# Mutating a nanobody against a DUF2188 domain-containing protein

Target, a DUF2188 domain-containing protein: MSESTVRCWLVKREFGDRNIVTIVYATPDGTQYQRRERSSTALQTGSPVTAAADIPESDLEAVSDDEIRERYATEATRTANQYDPDEPI

Starting nanobody, numbered sequentially along its chain: EVKLVESGGGLVQPGGSLRLSCAASGSTADLLLMGWYRQTPGKQRDLVADISSRGYTYYGDSVKGRFTISRDNTKNTVYLQMNSLKPEDTAVYYCYGATLDLDTYWGQGTQVTVSS

Folding the sequences together gives this model.
Amino acid sequence: MSESTVRCWLVKREFGDRNIVTIVYATPDGTQYQRRERSSTALQTGSPVTAAADIPESDLEAVSDDEIRERYATEATRTANQYDPDEPI
Amino acid sequence: EVKLVESGGGLVQPGGSLRLSCAASGSTADLLLMGWYRQTPGKQRDLVADISSRGYTYYGDSVKGRFTISRDNTKNTVYLQMNSLKPEDTAVYYCYGATLDLDTYWGQGTQVTVSS
């Protein structure tokens, strides 16, 4: 039985300590998100970071802060208008 | 449905200024983002600037510091103040609006030409 997925859009890519990159995808309304952490090396050798990802609903977490929800909605909408879903960015 | 009407384009000398306006009408309550893309012939549209209904702004790197976007929610109008214009800014400027449901609306475009 396949699990339904939601199209989510890149809302954050932040370079942190130890070559760790934080990547966040969110639903267009900003209410749900998935956080990923990847090394810079893994990003160079693996699949690119794309503008969108189809994420199972069970892997999404709720955004509890109203300001963050608005921010994610804004960034998701901007990403969707700039790029095709599969486009590496 | 949302309709967008741009105005304010024209011909200006390098170093000059122009102010673009874009008025939205129709079902405007759901517009999260309003802003501007620009396009030169044979190229894809580039995001110039946009602003959310709460005032969160974005500027493309090539215009940061020279252009200022603002929004009057009571008039459903977005403005782009373009200062220190360069020949590279020559393009058709398209107003756009986007909703949380990813419905996107485009204006007809207004020509901006920066030439001596």

Every structure and outcome here is a computed view of the interface, not a laboratory measurement.

## Mutant 1

Does changing the nanobody's leucine 32 to phenylalanine, leucine 33 to alanine and leucine 102 to tyrosine improve binding?

No, predicted binding gets worse. CDR1 and CDR3 each gain an aromatic ring, while position 33 shrinks. Neither this mutant nor the starting design docks reliably, so contacts cannot explain the loss.

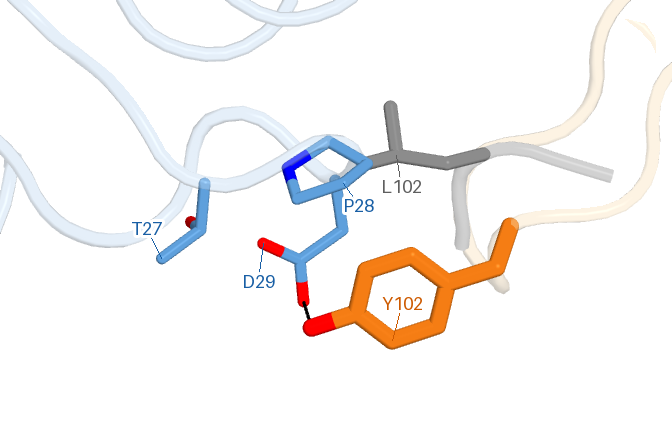
Leucine 102 to tyrosine near target Thr27, Pro28 and Asp29 (blue), with the old side chain (gray) overlaid on the pose of the new one (orange). Throughout, dashed lines are the polar contacts of just the one model drawn; the text goes by what most predictions agree on, which may be fewer bonds.

## Mutant 2

Can a mutant with aspartate 50 to glutamate, threonine 57 to isoleucine and leucine 100 to phenylalanine out-bind the starting design?

No, it is predicted to fall short. CDR2 gets a longer acid and loses a hydroxyl, and CDR3 gains a ring, but there is still no dependable interface to interpret.

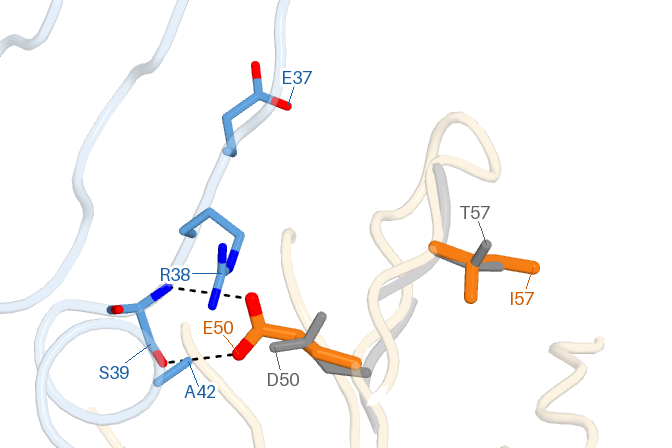
Aspartate 50 to glutamate and threonine 57 to isoleucine near target Glu37, Arg38 and Ser39, with the old binder overlaid on the new pose.

## Mutant 3

At a best estimate, does changing aspartate 50 to tryptophan and tyrosine 96 to threonine strengthen, weaken or preserve binding?

It weakens binding, by this prediction. CDR2 trades a charge for bulk and CDR3 loses a ring. With the placement uncertain, the cause stays open.

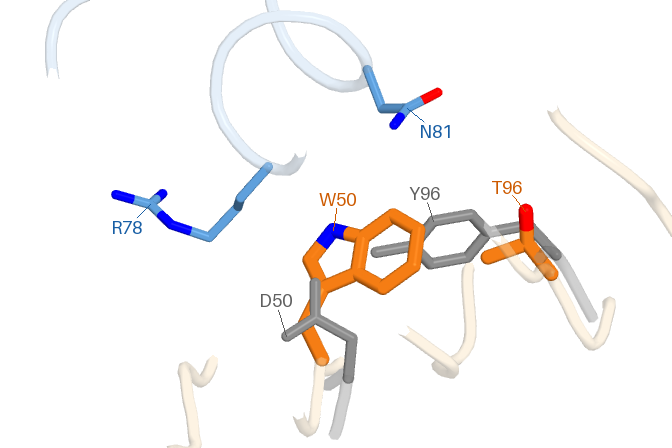
Aspartate 50 to tryptophan and tyrosine 96 to threonine, with target Arg78 and Asn81.

## Mutant 4

Is serine 52 to proline with leucine 102 to tryptophan a gain or a loss for binding?

Seemingly a loss, as modelled. Proline restricts the CDR2 backbone and tryptophan adds bulk to CDR3, but no trustworthy pose shows whether either matters.

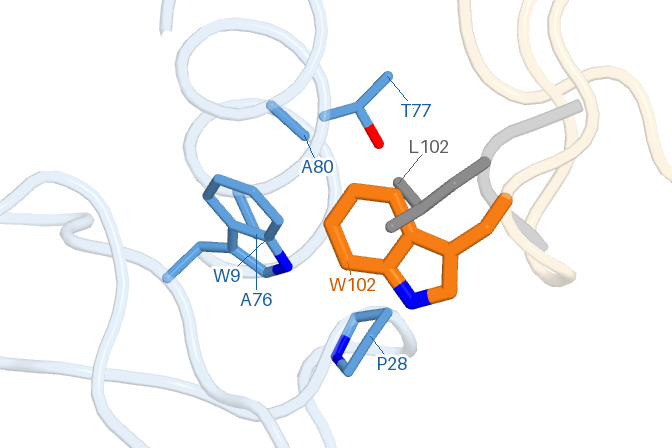
Leucine 102 to tryptophan, with target Trp9, Pro28, Thr77 and Ala80.

## Mutant 5

Does changing arginine 54 to glutamine and tyrosine 58 to lysine affect binding?

It seems to: predicted binding weakens. A positive charge moves along CDR2 and a ring disappears. The docking remains too uncertain to give a reason, and the starting design stays the best design so far.

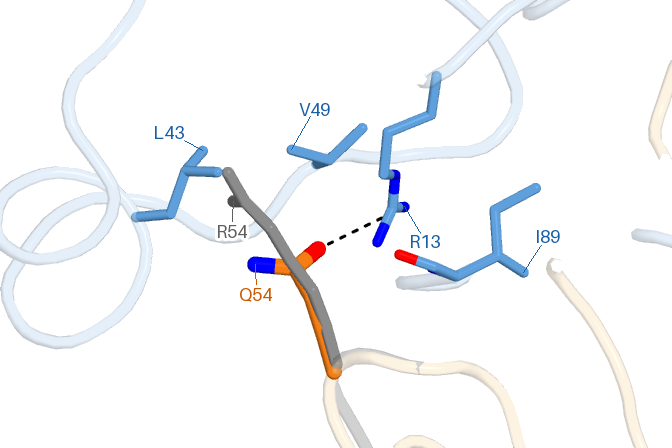
Arginine 54 to glutamine near target Arg13, Leu43, Val49 and Ile89, with the old binder overlaid on the new pose.

## Mutant 6

If serine 53 were changed to arginine and leucine 100 to lysine, would binding suffer?

No, predicted binding improves greatly. The nanobody now takes a well-defined position, with its Arg53 forming a salt bridge to Glu70 on a target helix and its Lys100 resting against Asp29 in a target loop. Positive charges plausibly suit these acidic residues, although neither mutation is tested alone. Both are carried forward.

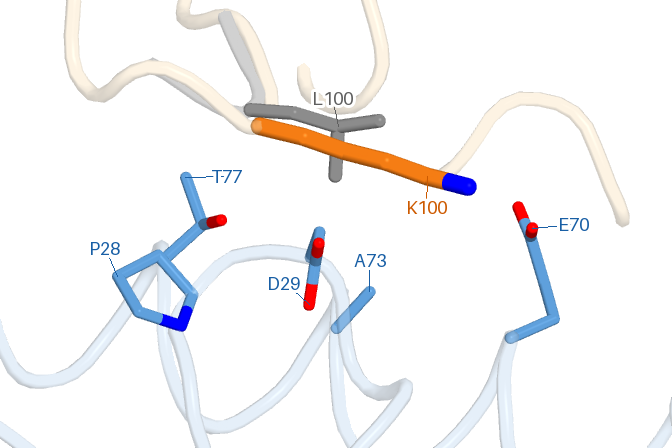
Leucine 100 to lysine, with target Pro28, Asp29, Glu70 and Ala73.

## Mutant 7

Does changing tyrosine 56 to serine and leucine 102 to methionine improve binding?

No, predicted binding becomes far worse. In the best design so far, CDR2's Tyr56 hydrogen-bonds to target Glu67 and lies against target Arg71, while CDR3's Leu102 nestles among target Pro28, Thr77 and Ala80. The mutant no longer docks reliably. Serine may be too short and methionine too flexible, but their effects cannot be separated.

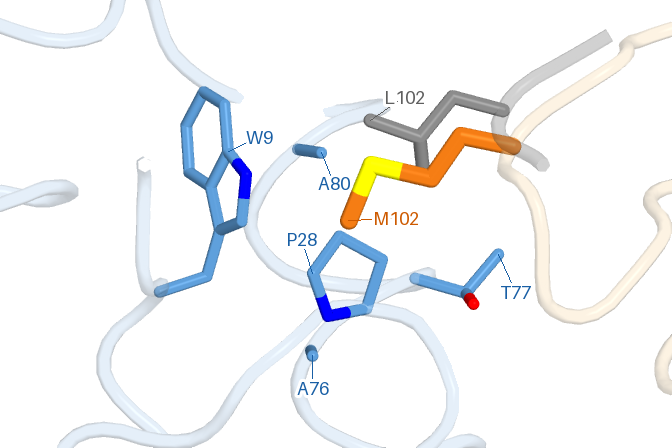
Leucine 102 to methionine, with target Trp9, Pro28, Thr77 and Ala80.

## Mutant 8

Can a mutant with arginine 54 to asparagine and tyrosine 56 to tryptophan out-bind the best design so far?

Yes, it is predicted to. Trp56 gives up tyrosine's hydrogen bond but spreads across target Glu67, Glu70 and Arg71. Asn54 loses arginine's salt bridges to target Asp66 and Glu67 and only grazes Glu70, while the nanobody's Ser52 loosens from target Thr74.

A broad ring covering the carbon stems of charged side chains may outweigh those losses, though the paired change cannot prove it. Both mutations are kept.

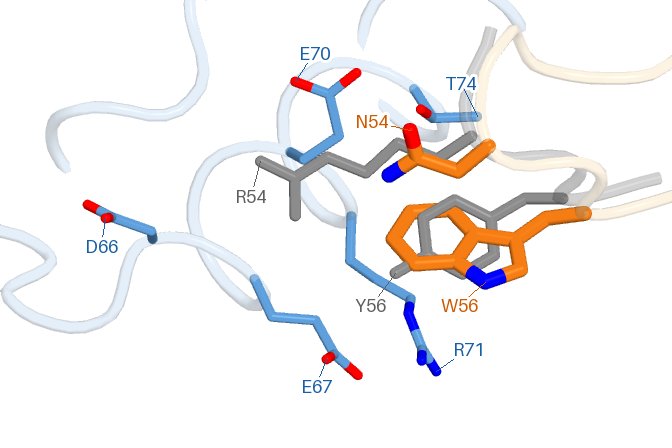
Tyrosine 56 to tryptophan and arginine 54 to asparagine, with target Asp66, Glu67, Glu70 and Arg71.

## Mutant 9

Would you expect arginine 53 to tyrosine, tyrosine 58 to phenylalanine and alanine 98 to threonine to strengthen, weaken or preserve binding?

They weaken it sharply, by the computed estimate. Tyr53 loses the salt bridge to target Glu70 and finds no lasting partner, and CDR1's Leu32 and Leu33 lose their packing against target Thr74.

Phe58 still leans on target Arg78, and Thr98 in CDR3 fits more closely than alanine against target Thr77 and Asn81, hydrogen-bonding to the latter. Such gains apparently cannot offset the losses.

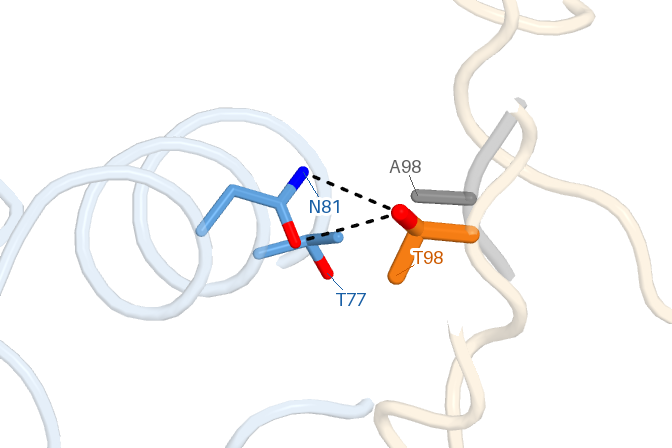
Alanine 98 to threonine, with target Thr77 and Asn81.

## Mutant 10

Is combining asparagine 54 to arginine, threonine 99 to tyrosine and aspartate 103 to threonine a gain or a loss?

Seemingly a gain in predicted binding. The restored Arg54 forms a salt bridge with target Asp66 and presses against Glu70, now with the nanobody's Trp56 alongside. In CDR3, Tyr99 only brushes target Thr77, as threonine does, and position 103 has no consistent contact before or after.

Arginine offers the most visible explanation, though removing a negative charge might also help against an acidic patch. All three mutations are carried forward.

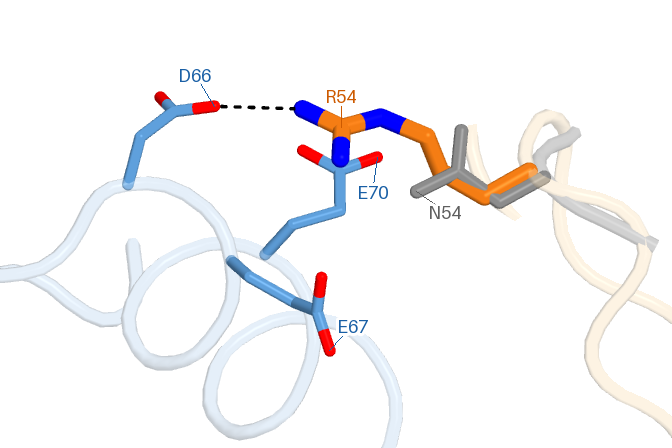
Asparagine 54 to arginine, with target Asp66, Glu67 and Glu70.

## Mutant 11

Does changing leucine 32 to threonine, tryptophan 56 to aspartate and tyrosine 58 to glutamate affect binding?

It seems to: modelled binding weakens greatly. Both new acids form salt bridges with target Arg78, but tryptophan's broad contact is gone and Asp56 sits near the like charge of target Glu75. Thr32 only skims the helix where leucine fits against target Ala73 and Thr74, and the nanobody's Leu33 and Leu47 also lose packing. New salt bridges appear to be poor payment for this much nonpolar contact.

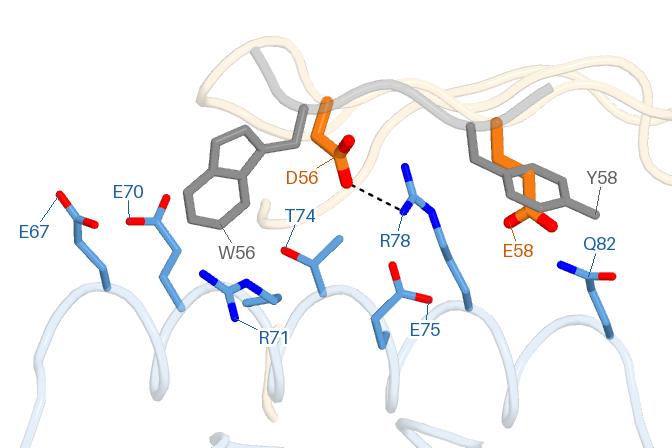
Tryptophan 56 to aspartate and tyrosine 58 to glutamate, with target Glu67, Arg71, Glu75 and Arg78.

## Mutant 12

If tyrosine 99 were changed to asparagine and leucine 102 to valine, would binding suffer?

Yes, it is predicted to suffer. Position 99 stays marginal. The shorter Val102 still meets target Pro28 and Ala80 but no longer Thr77, and the nanobody's Arg54 loses its bridge to target Asp66. Valine may underfill the space between the target's loop and helix, though an indirect effect from position 99 remains possible.

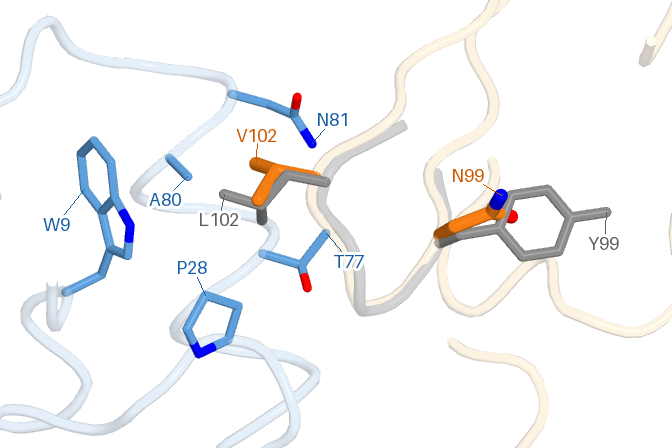
Leucine 102 to valine and tyrosine 99 to asparagine, with target Pro28, Thr77 and Ala80.

## Mutant 13

Does changing arginine 53 to lysine and arginine 54 to lysine improve binding?

No, predicted binding worsens. Lys53 loses the bridge to target Glu70, and Lys54 still rests on that glutamate but no longer pairs with target Asp66. Since the charge is unchanged, arginine's longer reach and forked hydrogen-bonding tip probably matter at one or both positions.

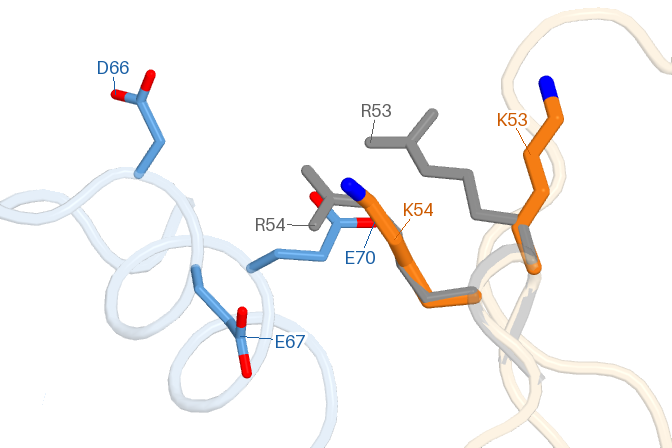
Arginines 53 and 54 to lysine, with target Asp66, Glu67 and Glu70.

## Mutant 14

Can a mutant with serine 52 to leucine and leucine 102 to threonine out-bind the best design so far?

No, it is predicted to fall far short, and its placement becomes uncertain. Leucine may crowd the spot where Ser52 lightly meets target Thr74, while the small, polar threonine may poorly replace Leu102 against target Pro28, Thr77 and Ala80. Either could be responsible.

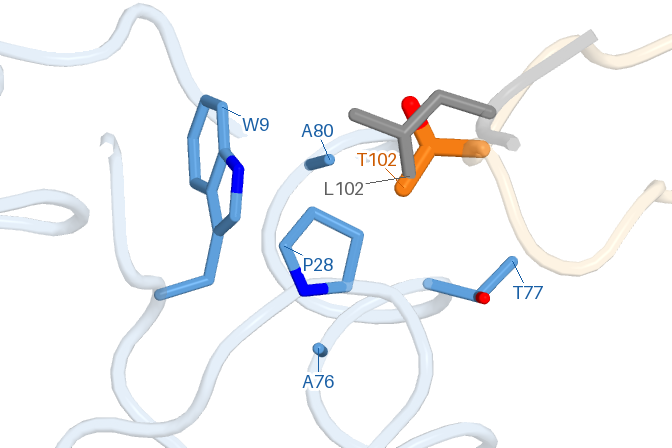
Leucine 102 to threonine, with target Trp9, Pro28, Thr77 and Ala80.

## Mutant 15

At a best estimate, do tryptophan 56 to tyrosine, lysine 100 to serine and leucine 102 to valine strengthen, weaken or preserve binding?

They weaken it greatly, by this prediction. In the best design so far, Lys100 lies along target Asp29 and Ala73 and forms a salt bridge with Glu70, whereas Ser100 merely grazes target Thr77 and Asn81. Tyr56 trades broad packing for a hydrogen bond to target Glu67, and Val102 holds no steady contact. The nanobody's Arg54 also switches its bridge from target Asp66 to Glu70. CDR2 and CDR3 seem to loosen together.

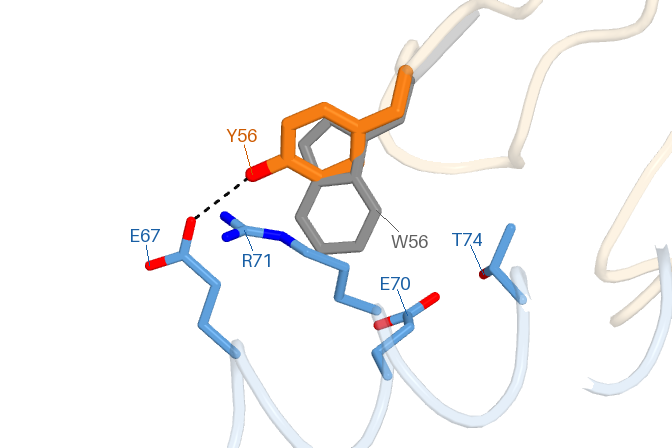
Tryptophan 56 to tyrosine, with target Glu67, Glu70, Arg71 and Thr74.

## Mutant 16

Is combining arginine 54 to serine, tryptophan 56 to tyrosine and lysine 100 to serine a gain or a loss?

Seemingly a loss, as computed. Ser54 hydrogen-bonds to target Glu70, Tyr56 shifts to target Thr74 and Glu75, and Ser100 makes only glancing contact. The salt bridges from nanobody positions 54 and 100 vanish, as does that of the unchanged Arg53.

The drop is smaller than for mutant 15, which shares the mutations at 56 and 100. In this background, shortening Leu102 therefore appears costlier than replacing Arg54.

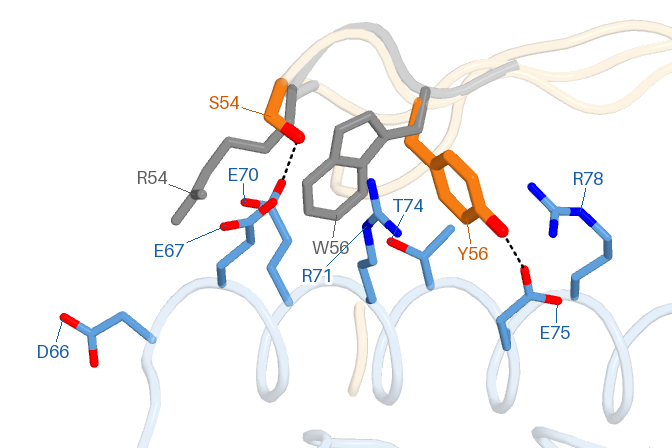
Tryptophan 56 to tyrosine and arginine 54 to serine, with target Asp66, Glu70, Thr74 and Glu75.

## Mutant 17

Does changing tryptophan 56 to histidine and leucine 102 to tyrosine affect binding?

It seems to: predicted binding weakens severely, and no reliable pose remains. Histidine offers less surface to cover target Glu67, Glu70 and Arg71, and tyrosine may be too large for leucine's niche, though there are no dependable new contacts to confirm either idea.

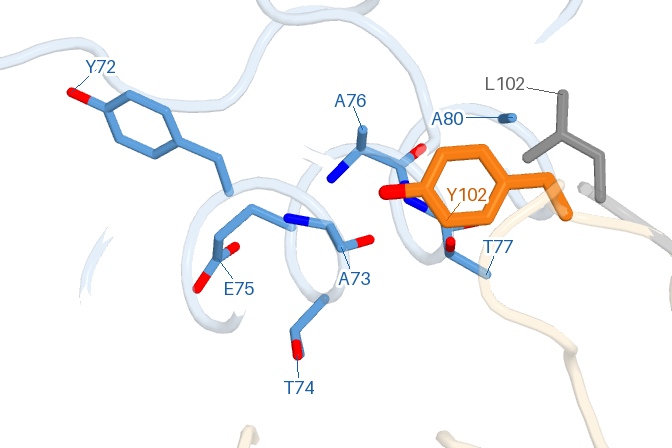
Leucine 102 to tyrosine near target Ala73, Ala76, Thr77 and Ala80, with the mutant overlaid on the earlier design's pose.

## What this target wants

The best design overall is mutant 10: EVKLVESGGGLVQPGGSLRLSCAASGSTADLLLMGWYRQTPGKQRDLVADISRRGWTYYGDSVKGRFTISRDNTKNTVYLQMNSLKPEDTAVYYCYGAYKDLTTYWGQGTQVTVSS

It is predicted to bind far better than the start, with a confidently modelled interface. Its net mutations are serine 53 to arginine, tyrosine 56 to tryptophan, threonine 99 to tyrosine, leucine 100 to lysine and aspartate 103 to threonine.

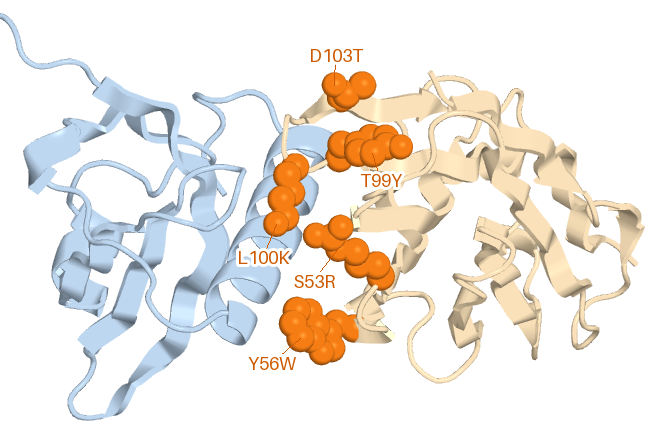
The whole final complex, with the target pale blue, the nanobody pale orange and side chains that differ from the start as orange spheres.

The predictions favor long, positive side chains facing the target's acids: Arg53 at target Glu70, Arg54 at target Asp66, and Lys100 between target Asp29 and Glu70. They also favor a broad aromatic ring at 56, over target Glu67, Glu70 and Arg71, and leucine at 102, against target Pro28, Thr77 and Ala80. Every mutant replacing that leucine fares worse, though always with other mutations present.

Other retained residues complete the modelled interface. The nanobody's Leu32 and Leu33 cover the helix around target Thr74. Its Leu47, Asp50 and Tyr58 surround target Arg78, with Asp50 forming a salt bridge, and its Tyr37 and Thr104 hydrogen-bond to target Asn81.

Although no mutation is tested alone, the predictions argue against swapping the arginine pair for lysines, removing the charge at 53 or 100, resizing Leu102, or trading aromatic and aliphatic packing for small polar or acidic side chains.